The target was a Paraglaciecola protein containing a putative pyridoxamine 5'-phosphate oxidase domain: MIAFKHIKNLVKNSLYCSISTIQDNLPHCSPIGSVYLESTQQGYYLEMFSTAVKKAQSANPNGCILVVNTSIIFWLKSLIRGKFATPPAVRLLVEFGDRRAANDLEQSRFRKKVNIFKRFKGHKVLWSNPSHVREFYVLKIIPVSLGKMTQVDYNQ

The starting binder was a nanobody of 124 residues: QVQLQESGGGLVQAGGSLRLSCAASGRTVSDLDMGWFRQAPGKEREFVATVYSRDGNTVYADFVKGRFTLSRDNAKNMVYLQMNSLKPEDTAVYYCGANQYYSPMPREELYDYWGQGTQVTVSS

In silico complex, binder last:
Amino acid sequence: MIAFKHIKNLVKNSLYCSISTIQDNLPHCSPIGSVYLESTQQGYYLEMFSTAVKKAQSANPNGCILVVNTSIIFWLKSLIRGKFATPPAVRLLVEFGDRRAANDLEQSRFRKKVNIFKRFKGHKVLWSNPSHVREFYVLKIIPVSLGKMTQVDYNQ
Amino acid sequence: QVQLQESGGGLVQAGGSLRLSCAASGRTVSDLDMGWFRQAPGKEREFVATVYSRDGNTVYADFVKGRFTLSRDNAKNMVYLQMNSLKPEDTAVYYCGANQYYSPMPREELYDYWGQGTQVTVSS
């Protein structure tokens, strides 16, 4: 079992995640930006382009969000110590909800997270208009095990 | 690798009581979200009750209305469903289910392990 604070911190320390959806009985995988968890039950992510989830949602609204700690320092410390002090990744089984306009807070959180790249041309093209979010409901939280480096429990 | 075996089903008159038991092996019931579901003929399996390992909190379906009580016995590695004030509409096959991970909502498709079921028949 993983304490919710570790899941929230993992999500906060993840610059990008992967989503998977089911389209025509086949898996699809897409990159997404940051995920935000409001609780153990629900969250949202920025959805600039709605095609993959919109198509899947008409037939099967279920999917999976893979959240990985993207901190180079976290991974280096873990390799040196031979263990992960906090969870390196989780899978969120989700039911995708409404796509809606992002509010000011949601936009602000995203802009703060990508601000370090603001001088690059790609930042202006890719991240200049975080216009929409996709809501989701958490169905199940599945820890990722990376062998003996992952602990049985992260209760504290 | 969790195996579940239900027992305690049978025929009972309306207003009567039964206690269902679920014996678990392979893992400790206190480490699992343990629950009961039921399936009447021609219907889908529906949630009855669950206990979460994280905090020991129990959740009941609305139709239970205080008639059923879920409990655990960690020493015997058992989960029980005490069913009181039984009605003919409670007639179903009752299944013990276990979820090894956290799910906020107790949905059938999220449970990882199942028993074979025990028949409960409530006569009028």

The site centred on a target strand running from Val138 to Pro143, largely hydrophobic apart from Lys140. Nearby lay the target's Glu95, a loop bearing Thr40 and Gln41, and the N-terminal segment from Met1 to Phe4. The nanobody engaged the strand through CDR3, with backbone hydrogen bonds, side-chain packing, and salt bridges from its Arg107 and Asp112 to target Glu95 and Lys140, respectively. Numbering is sequential along each chain and follows no antibody scheme.

All structures and binding changes were computed predictions, not measurements. Each candidate was built on the best design so far, called the parent, and compared with it.

## Candidate 1: positions 101, 102 and 107

Tyr101Trp, Tyr102Glu and Arg107Ile together sharply reduced predicted binding. In the parent, Tyr101 lay against target Lys140, Ile142 and Pro143, while Tyr102 met target Thr40 and paired its backbone with Ile141. The candidate could not be placed reliably, but isoleucine cannot form arginine's salt bridge to target Glu95, which was one plausible cost.

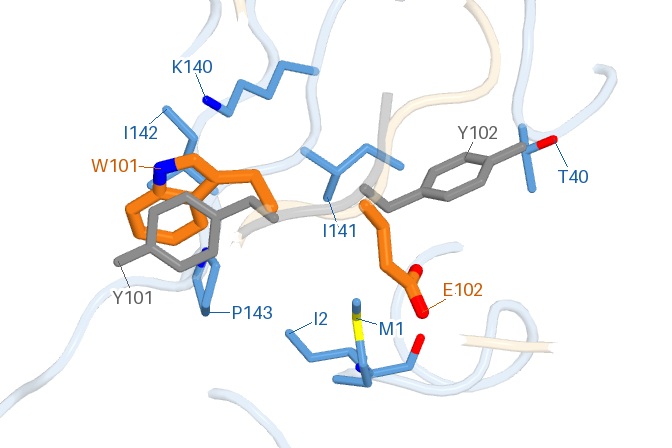
Tyr101Trp and Tyr102Glu laid onto the parent's pose, with old side chains gray, new ones orange, and target Met1, Ile2, Thr40 and Lys140 to Pro143 blue. Here and below, any dashes link polar atoms that lie close in one sampled model; the text follows the consensus of the predictions, so the two can differ.

## Candidate 2: position 53

Ser53Ala, in CDR2, left predicted binding essentially unchanged and was not kept. Either side chain only grazed target Met1, so the hydroxyl appeared to contribute little. Binder Leu110 gained packing against target Lys140, without evident benefit.

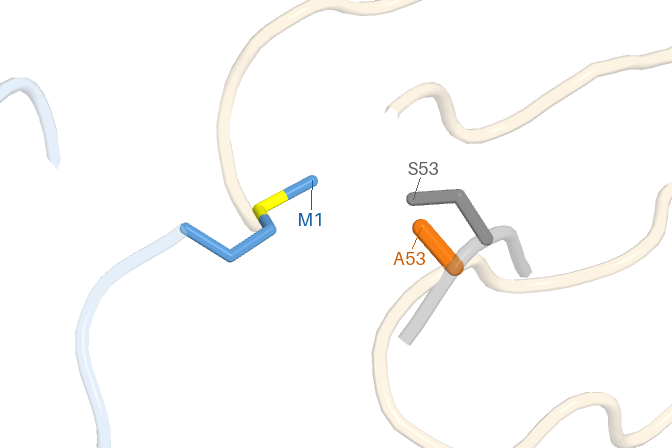
Ser53Ala beside target Met1.

## Candidate 3: positions 54, 101 and 102

With Arg54Leu, Tyr101Phe and Tyr102Phe, predicted affinity fell steeply. The parent's Arg54 had only brushed target Ile2 and Thr40, and the two aromatic replacements removed hydroxyls while preserving the rings. No dependable binding geometry emerged, and the old contacts did not reveal which change mattered.

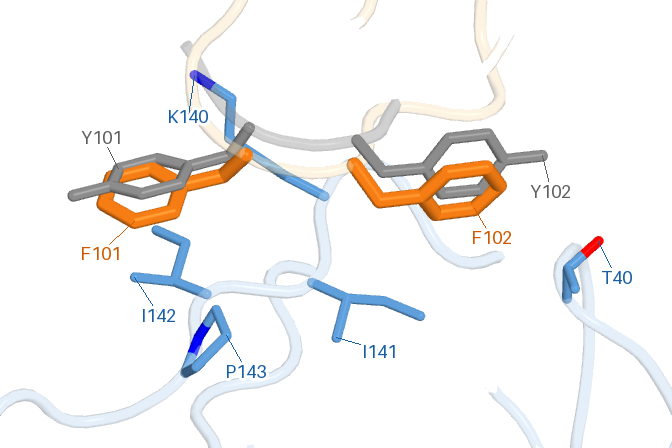
Tyr101Phe and Tyr102Phe with target Thr40 and Lys140 to Pro143.

## Candidate 4: positions 53, 103 and 107

The combination of Ser53Asp, Ser103Asp and Arg107Lys ranked far worse, and its placement was uncertain. Binder Ser103 had formed a hydrogen bond to the backbone of target Leu139, a hydrophobic neighbourhood that may not suit a carboxylate. Lysine kept the positive charge at 107, but is shorter than arginine and might have reached target Glu95 less easily.

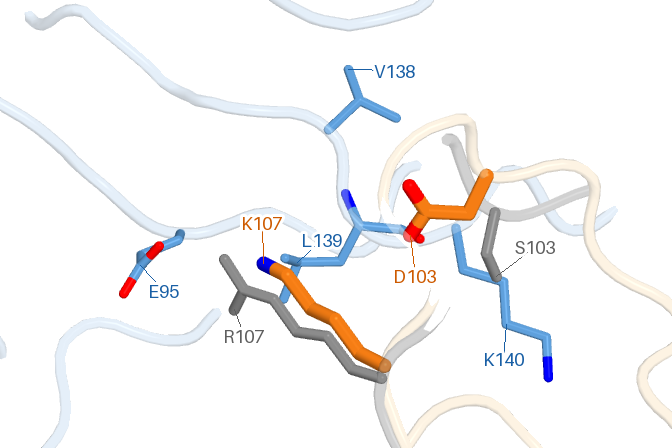
Ser103Asp and Arg107Lys laid onto the parent's pose, near target Glu95 and Val138 to Lys140.

## Candidate 5: positions 102, 104 and 107

Tyr102Trp, Pro104Tyr and Arg107Val were predicted to destabilize the complex greatly. The parent's compact Pro104 had nestled against target Gln41, Val138 and Leu139. Two larger rings may have crowded the site, and valine gave up the charge that paired with target Glu95, though there was no trustworthy structure to confirm either cause.

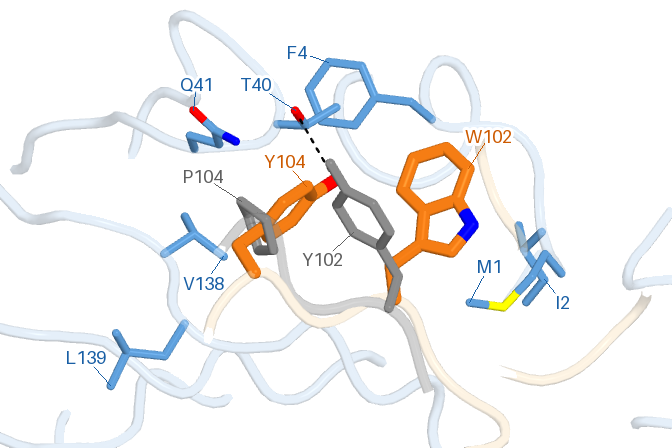
Tyr102Trp and Pro104Tyr among target Met1, Phe4, Thr40, Gln41, Val138 and Leu139.

## Candidate 6: positions 54, 99 and 102

Arg54Glu, Asn99Ser and Tyr102Phe greatly improved predicted binding, and this candidate became the parent. Phe102 kept the backbone bond to target Ile141 and extended its packing from Thr40 to Met1, Phe4, Ile7 and Ile141. Binder Glu54 settled against target Thr40, while binder Asp31 and Ser53 closed on target Met1, with Asp31 bonding to its backbone.

The hydrogen bonds from binder positions 99 and 103 to target Lys140 and Leu139 were lost. A ring without a hydroxyl probably suited the hydrophobic patch by the target's N-terminus, but no replacement was isolated, and Tyr102Phe had also been part of candidate 3.

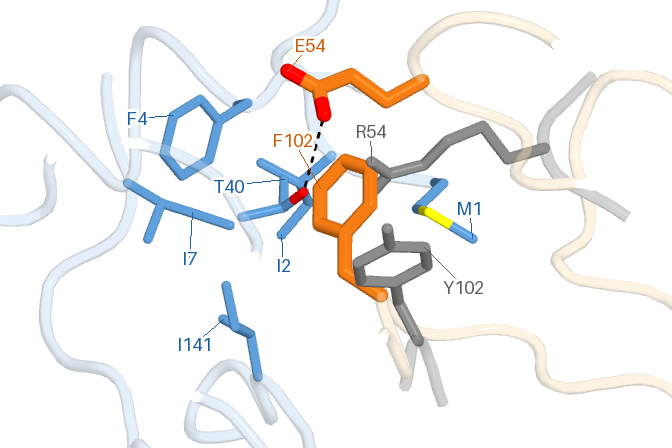
Tyr102Phe and Arg54Glu with target Met1, Ile2, Phe4, Ile7, Thr40 and Ile141.

## Candidate 7: position 110

Leu110Glu alone was predicted to be very harmful. The leucine had covered target Leu139 while its backbone formed a hydrogen bond to target Lys140. With glutamate the nanobody found no convincing position, probably because a charged group is costly to bury against a hydrocarbon side chain.

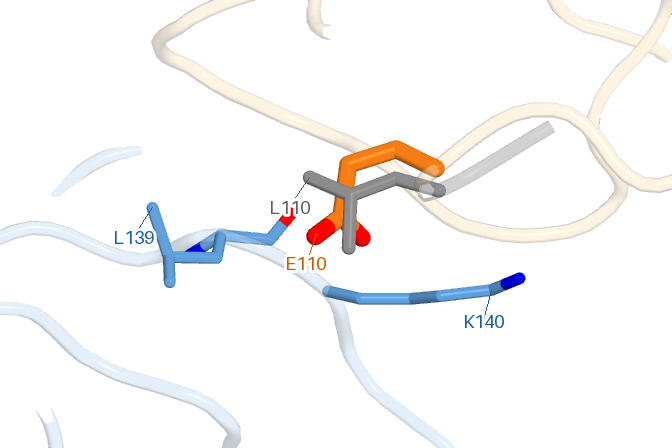
Leu110Glu laid onto the parent's pose, beside target Leu139 and Lys140.

## Candidate 8: position 53

Tried in the new parent, Ser53Ala was predicted to be harmless but offered no gain, and serine stayed. Alanine rested against target Met1 just as serine had, suggesting that this contact needed no hydroxyl. Binder Glu54 lost its packing with target Thr40 at no apparent cost.

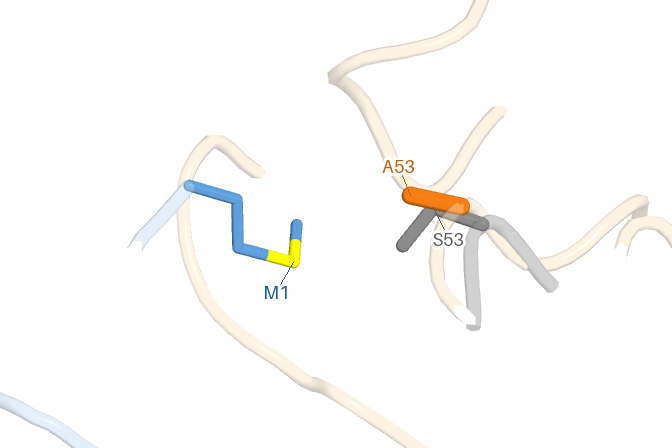
Ser53Ala next to target Met1.

## Candidate 9: positions 54, 100 and 105

After Glu54Ser, Gln100Pro and Met105Arg, predicted affinity dropped sharply. In the parent, Glu54 had leaned on target Thr40, Gln100 had skimmed target Met1, and Met105 had lain over target Leu139. A charge beside that leucine was a reasonable suspect, as in candidate 7, but the modelled complex was too uncertain to settle the matter.

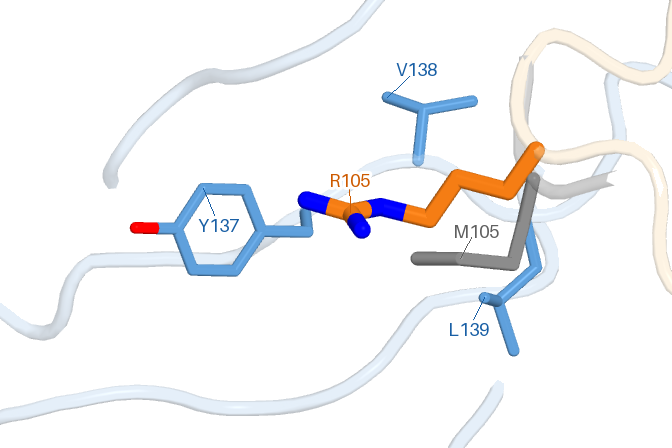
Met105Arg with target Tyr137, Val138 and Leu139.

## Candidate 10: positions 31, 102 and 112

The candidate carrying Asp31Leu, Phe102Val and Asp112Glu ranked much worse. Leu31 lost the hydrogen bond to the backbone of target Met1 and scarcely reached that residue. The small Val102 kept its backbone pairing but no longer met target Phe4 or Ile7, and binder Glu54 left target Thr40. Since Glu112 preserved the salt bridge to target Lys140, a looser hold on the N-terminal segment seemed the likelier explanation.

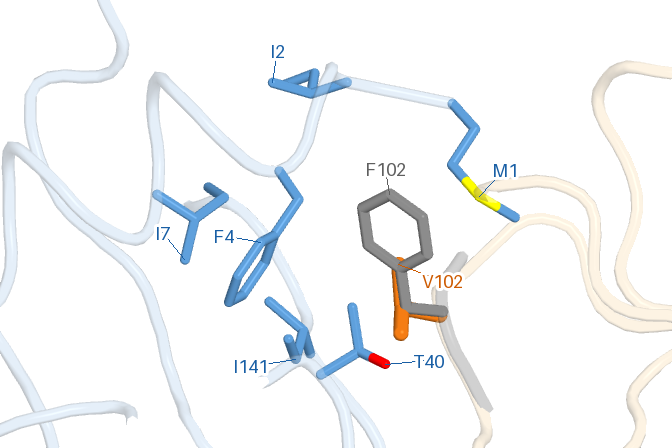
Phe102Val among target Met1, Ile2, Phe4, Ile7, Thr40 and Ile141.

## Candidate 11: positions 33, 57 and 101

Asp33Ser, Asn57Asp and Tyr101Phe severely reduced predicted binding and left the complex ill defined. The parent's Asp33 had been only marginally in contact with target Met1, and Asn57 had no consistent partner. Suspicion therefore fell on the change to Tyr101, which lay along the target strand, although no bond from its hydroxyl to the target explained the loss.

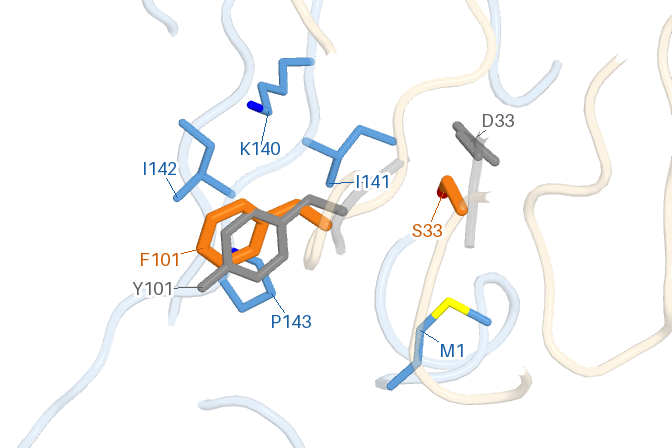
Tyr101Phe and Asp33Ser with target Met1 and Lys140 to Pro143.

## Candidate 12: position 104

The single replacement Pro104Ser was predicted to destabilize the complex strongly. Proline had fitted between the target's Thr40 and Gln41 and its Val138 and Leu139, whereas the serine variant had no reliable fit. Serine offers less nonpolar surface and frees a backbone that proline restrains, so both packing and loop shape may have suffered.

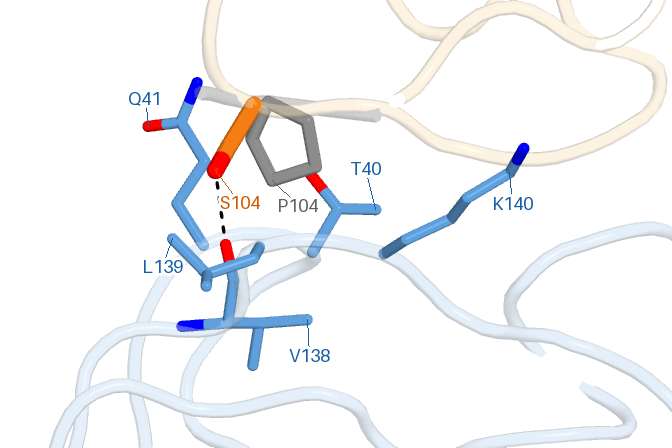
Pro104Ser with target Thr40, Gln41 and Val138 to Lys140.

## Candidate 13: positions 100, 102 and 105

Together, Gln100Glu, Phe102Tyr and Met105Phe were predicted to be very harmful. They returned a hydroxyl to the hydrophobic patch around target Phe4 and Ile7, put a rigid ring where methionine had met target Leu139, and added a charge near target Met1. Any of these could have contributed, as the new contacts could not be established.

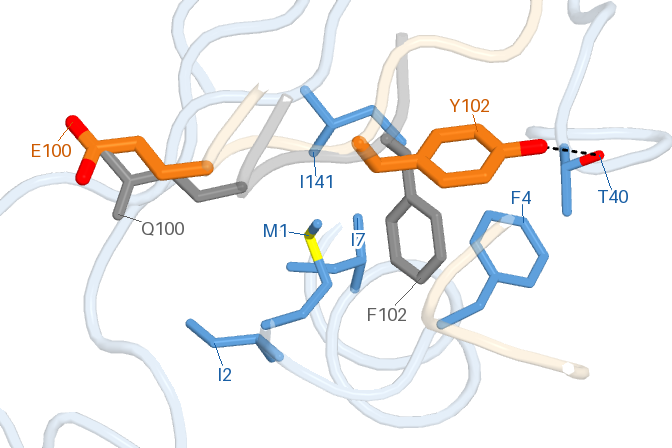
Phe102Tyr and Gln100Glu near target Met1, Ile2, Phe4, Ile7, Thr40 and Ile141.

## Candidate 14: positions 100, 108 and 109

With Gln100Pro, Glu108Ala and Glu109Tyr, predicted affinity rose, and all three were carried forward. The contacts explained little: Pro100 remained at the fringe of target Met1, Ala108 had no steady partner, and Tyr109 made only glancing contact with target Asn62 and Leu139. Proline may have stiffened CDR3, or removing two negative charges may have helped. Gln100Pro, also present in candidate 9, was evidently tolerable in this company.

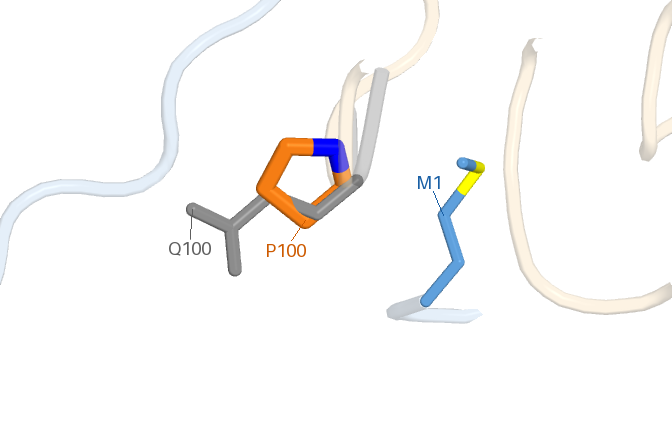
Gln100Pro beside target Met1.

## Candidate 15: positions 54, 100 and 101

Glu54Leu, Pro100Glu and Tyr101Phe gave a candidate that ranked far worse. Phe101 retained the tyrosine's packing partners, Leu54 met target Phe4 instead of Thr40, and Glu100 made no lasting contact. Binder Asp31 and Ser53, however, lost their hold on target Met1. That loss may have outweighed a new hydrogen bond from binder Ser99 to target Lys140 and new packing of binder Met105 against target Tyr137.

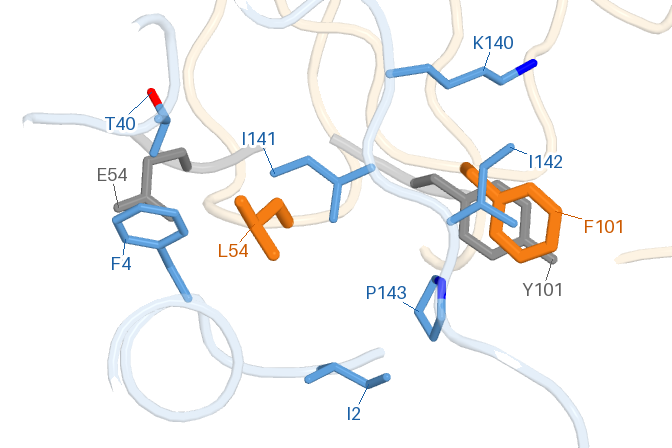
Tyr101Phe and Glu54Leu with target Ile2, Phe4, Thr40 and Lys140 to Pro143.

## Candidate 16: position 102

Phe102Ile was predicted to stabilize the complex and entered the parent. Isoleucine gave up target Ile7 but kept Met1, Phe4, Thr40 and Ile141, along with the backbone bond. Binder Asp33 now packed against target Met1 and binder Glu54 bonded to the backbone of target Phe4, although binder Leu110 lost its packing with target Lys140. A compact, β-branched side chain suits strand-like pairing and may have let CDR1 and CDR2 approach more closely. Valine shares that branching, but in candidate 10 it had fallen short of target Phe4.

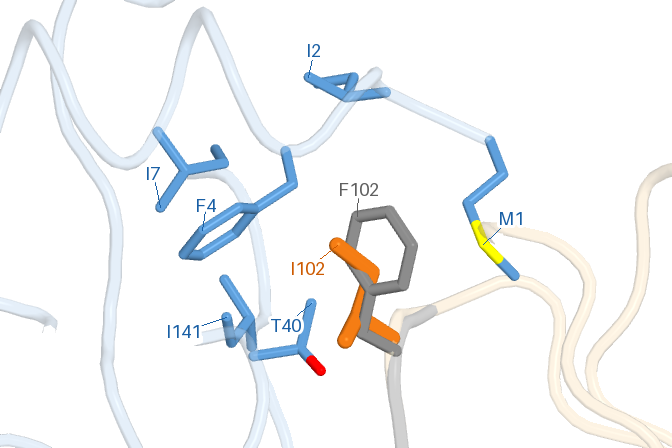
Phe102Ile among target Met1, Ile2, Phe4, Ile7, Thr40 and Ile141.

## Candidate 17: positions 32, 102 and 104

Leu32Ile, Ile102Tyr and Pro104Gln greatly reduced predicted binding. Binder position 32 stayed peripheral, while Tyr102 gained hydrogen bonds to the target backbone at Ile2 and Phe4, and Gln104 at Thr40 and Leu139. Yet binder Asp33 and Ser53 lost their packing with target Met1, binder Glu54 lost its bond to target Phe4, and binder Asp31 came near the like charge of target Asp153. The new polar bonds apparently did not repay these changes and the loss of proline.

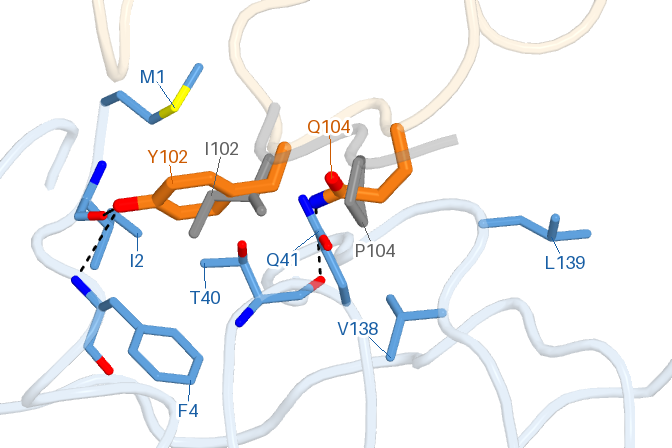
Ile102Tyr and Pro104Gln with target Met1, Ile2, Phe4, Thr40, Gln41, Val138 and Leu139.

## The final design and the target's preferences

Candidate 16 was the best overall and ranked far better than the start, with a confidently predicted interface. It carried Arg54Glu, Asn99Ser, Gln100Pro, Tyr102Ile, Glu108Ala and Glu109Tyr.

Its sequence was: QVQLQESGGGLVQAGGSLRLSCAASGRTVSDLDMGWFRQAPGKEREFVATVYSEDGNTVYADFVKGRFTLSRDNAKNMVYLQMNSLKPEDTAVYYCGASPYISPMPRAYLYDYWGQGTQVTVSS

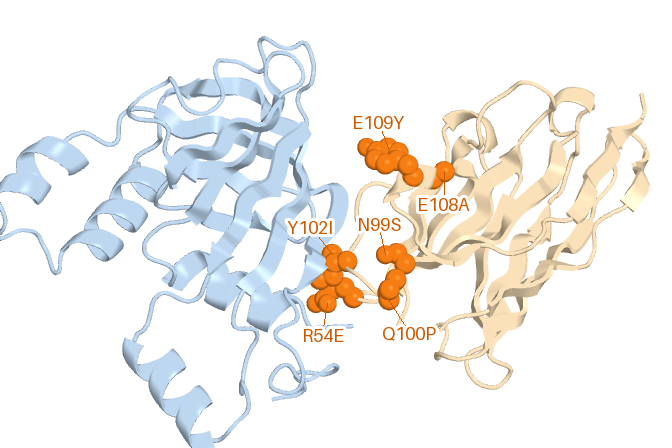
The final complex, with the target pale blue, the binder pale orange and side chains that differ from the start as orange spheres.

The predictions favored a binder that held both the target's strand and its N-terminal segment. Binder position 102 joined the two and did best with a hydrophobic side chain able to reach target Phe4, isoleucine ahead of phenylalanine. Around it, binder Asp31, Asp33 and a small residue at 53 enclosed target Met1, while Glu54 bonded to the target backbone.

Along the strand, single replacements supported a rigid proline at binder position 104 and a nonpolar leucine at 110. The predictions also favored keeping the binder's Tyr101, Met105 and Arg107, although these were changed only in combinations, and every parent had an acid at 112 opposite target Lys140. They argued against charges beside target Leu139, polar or bulky substitutes for binder Pro104, and extra hydrogen bonds gained at the expense of the hold on target Met1.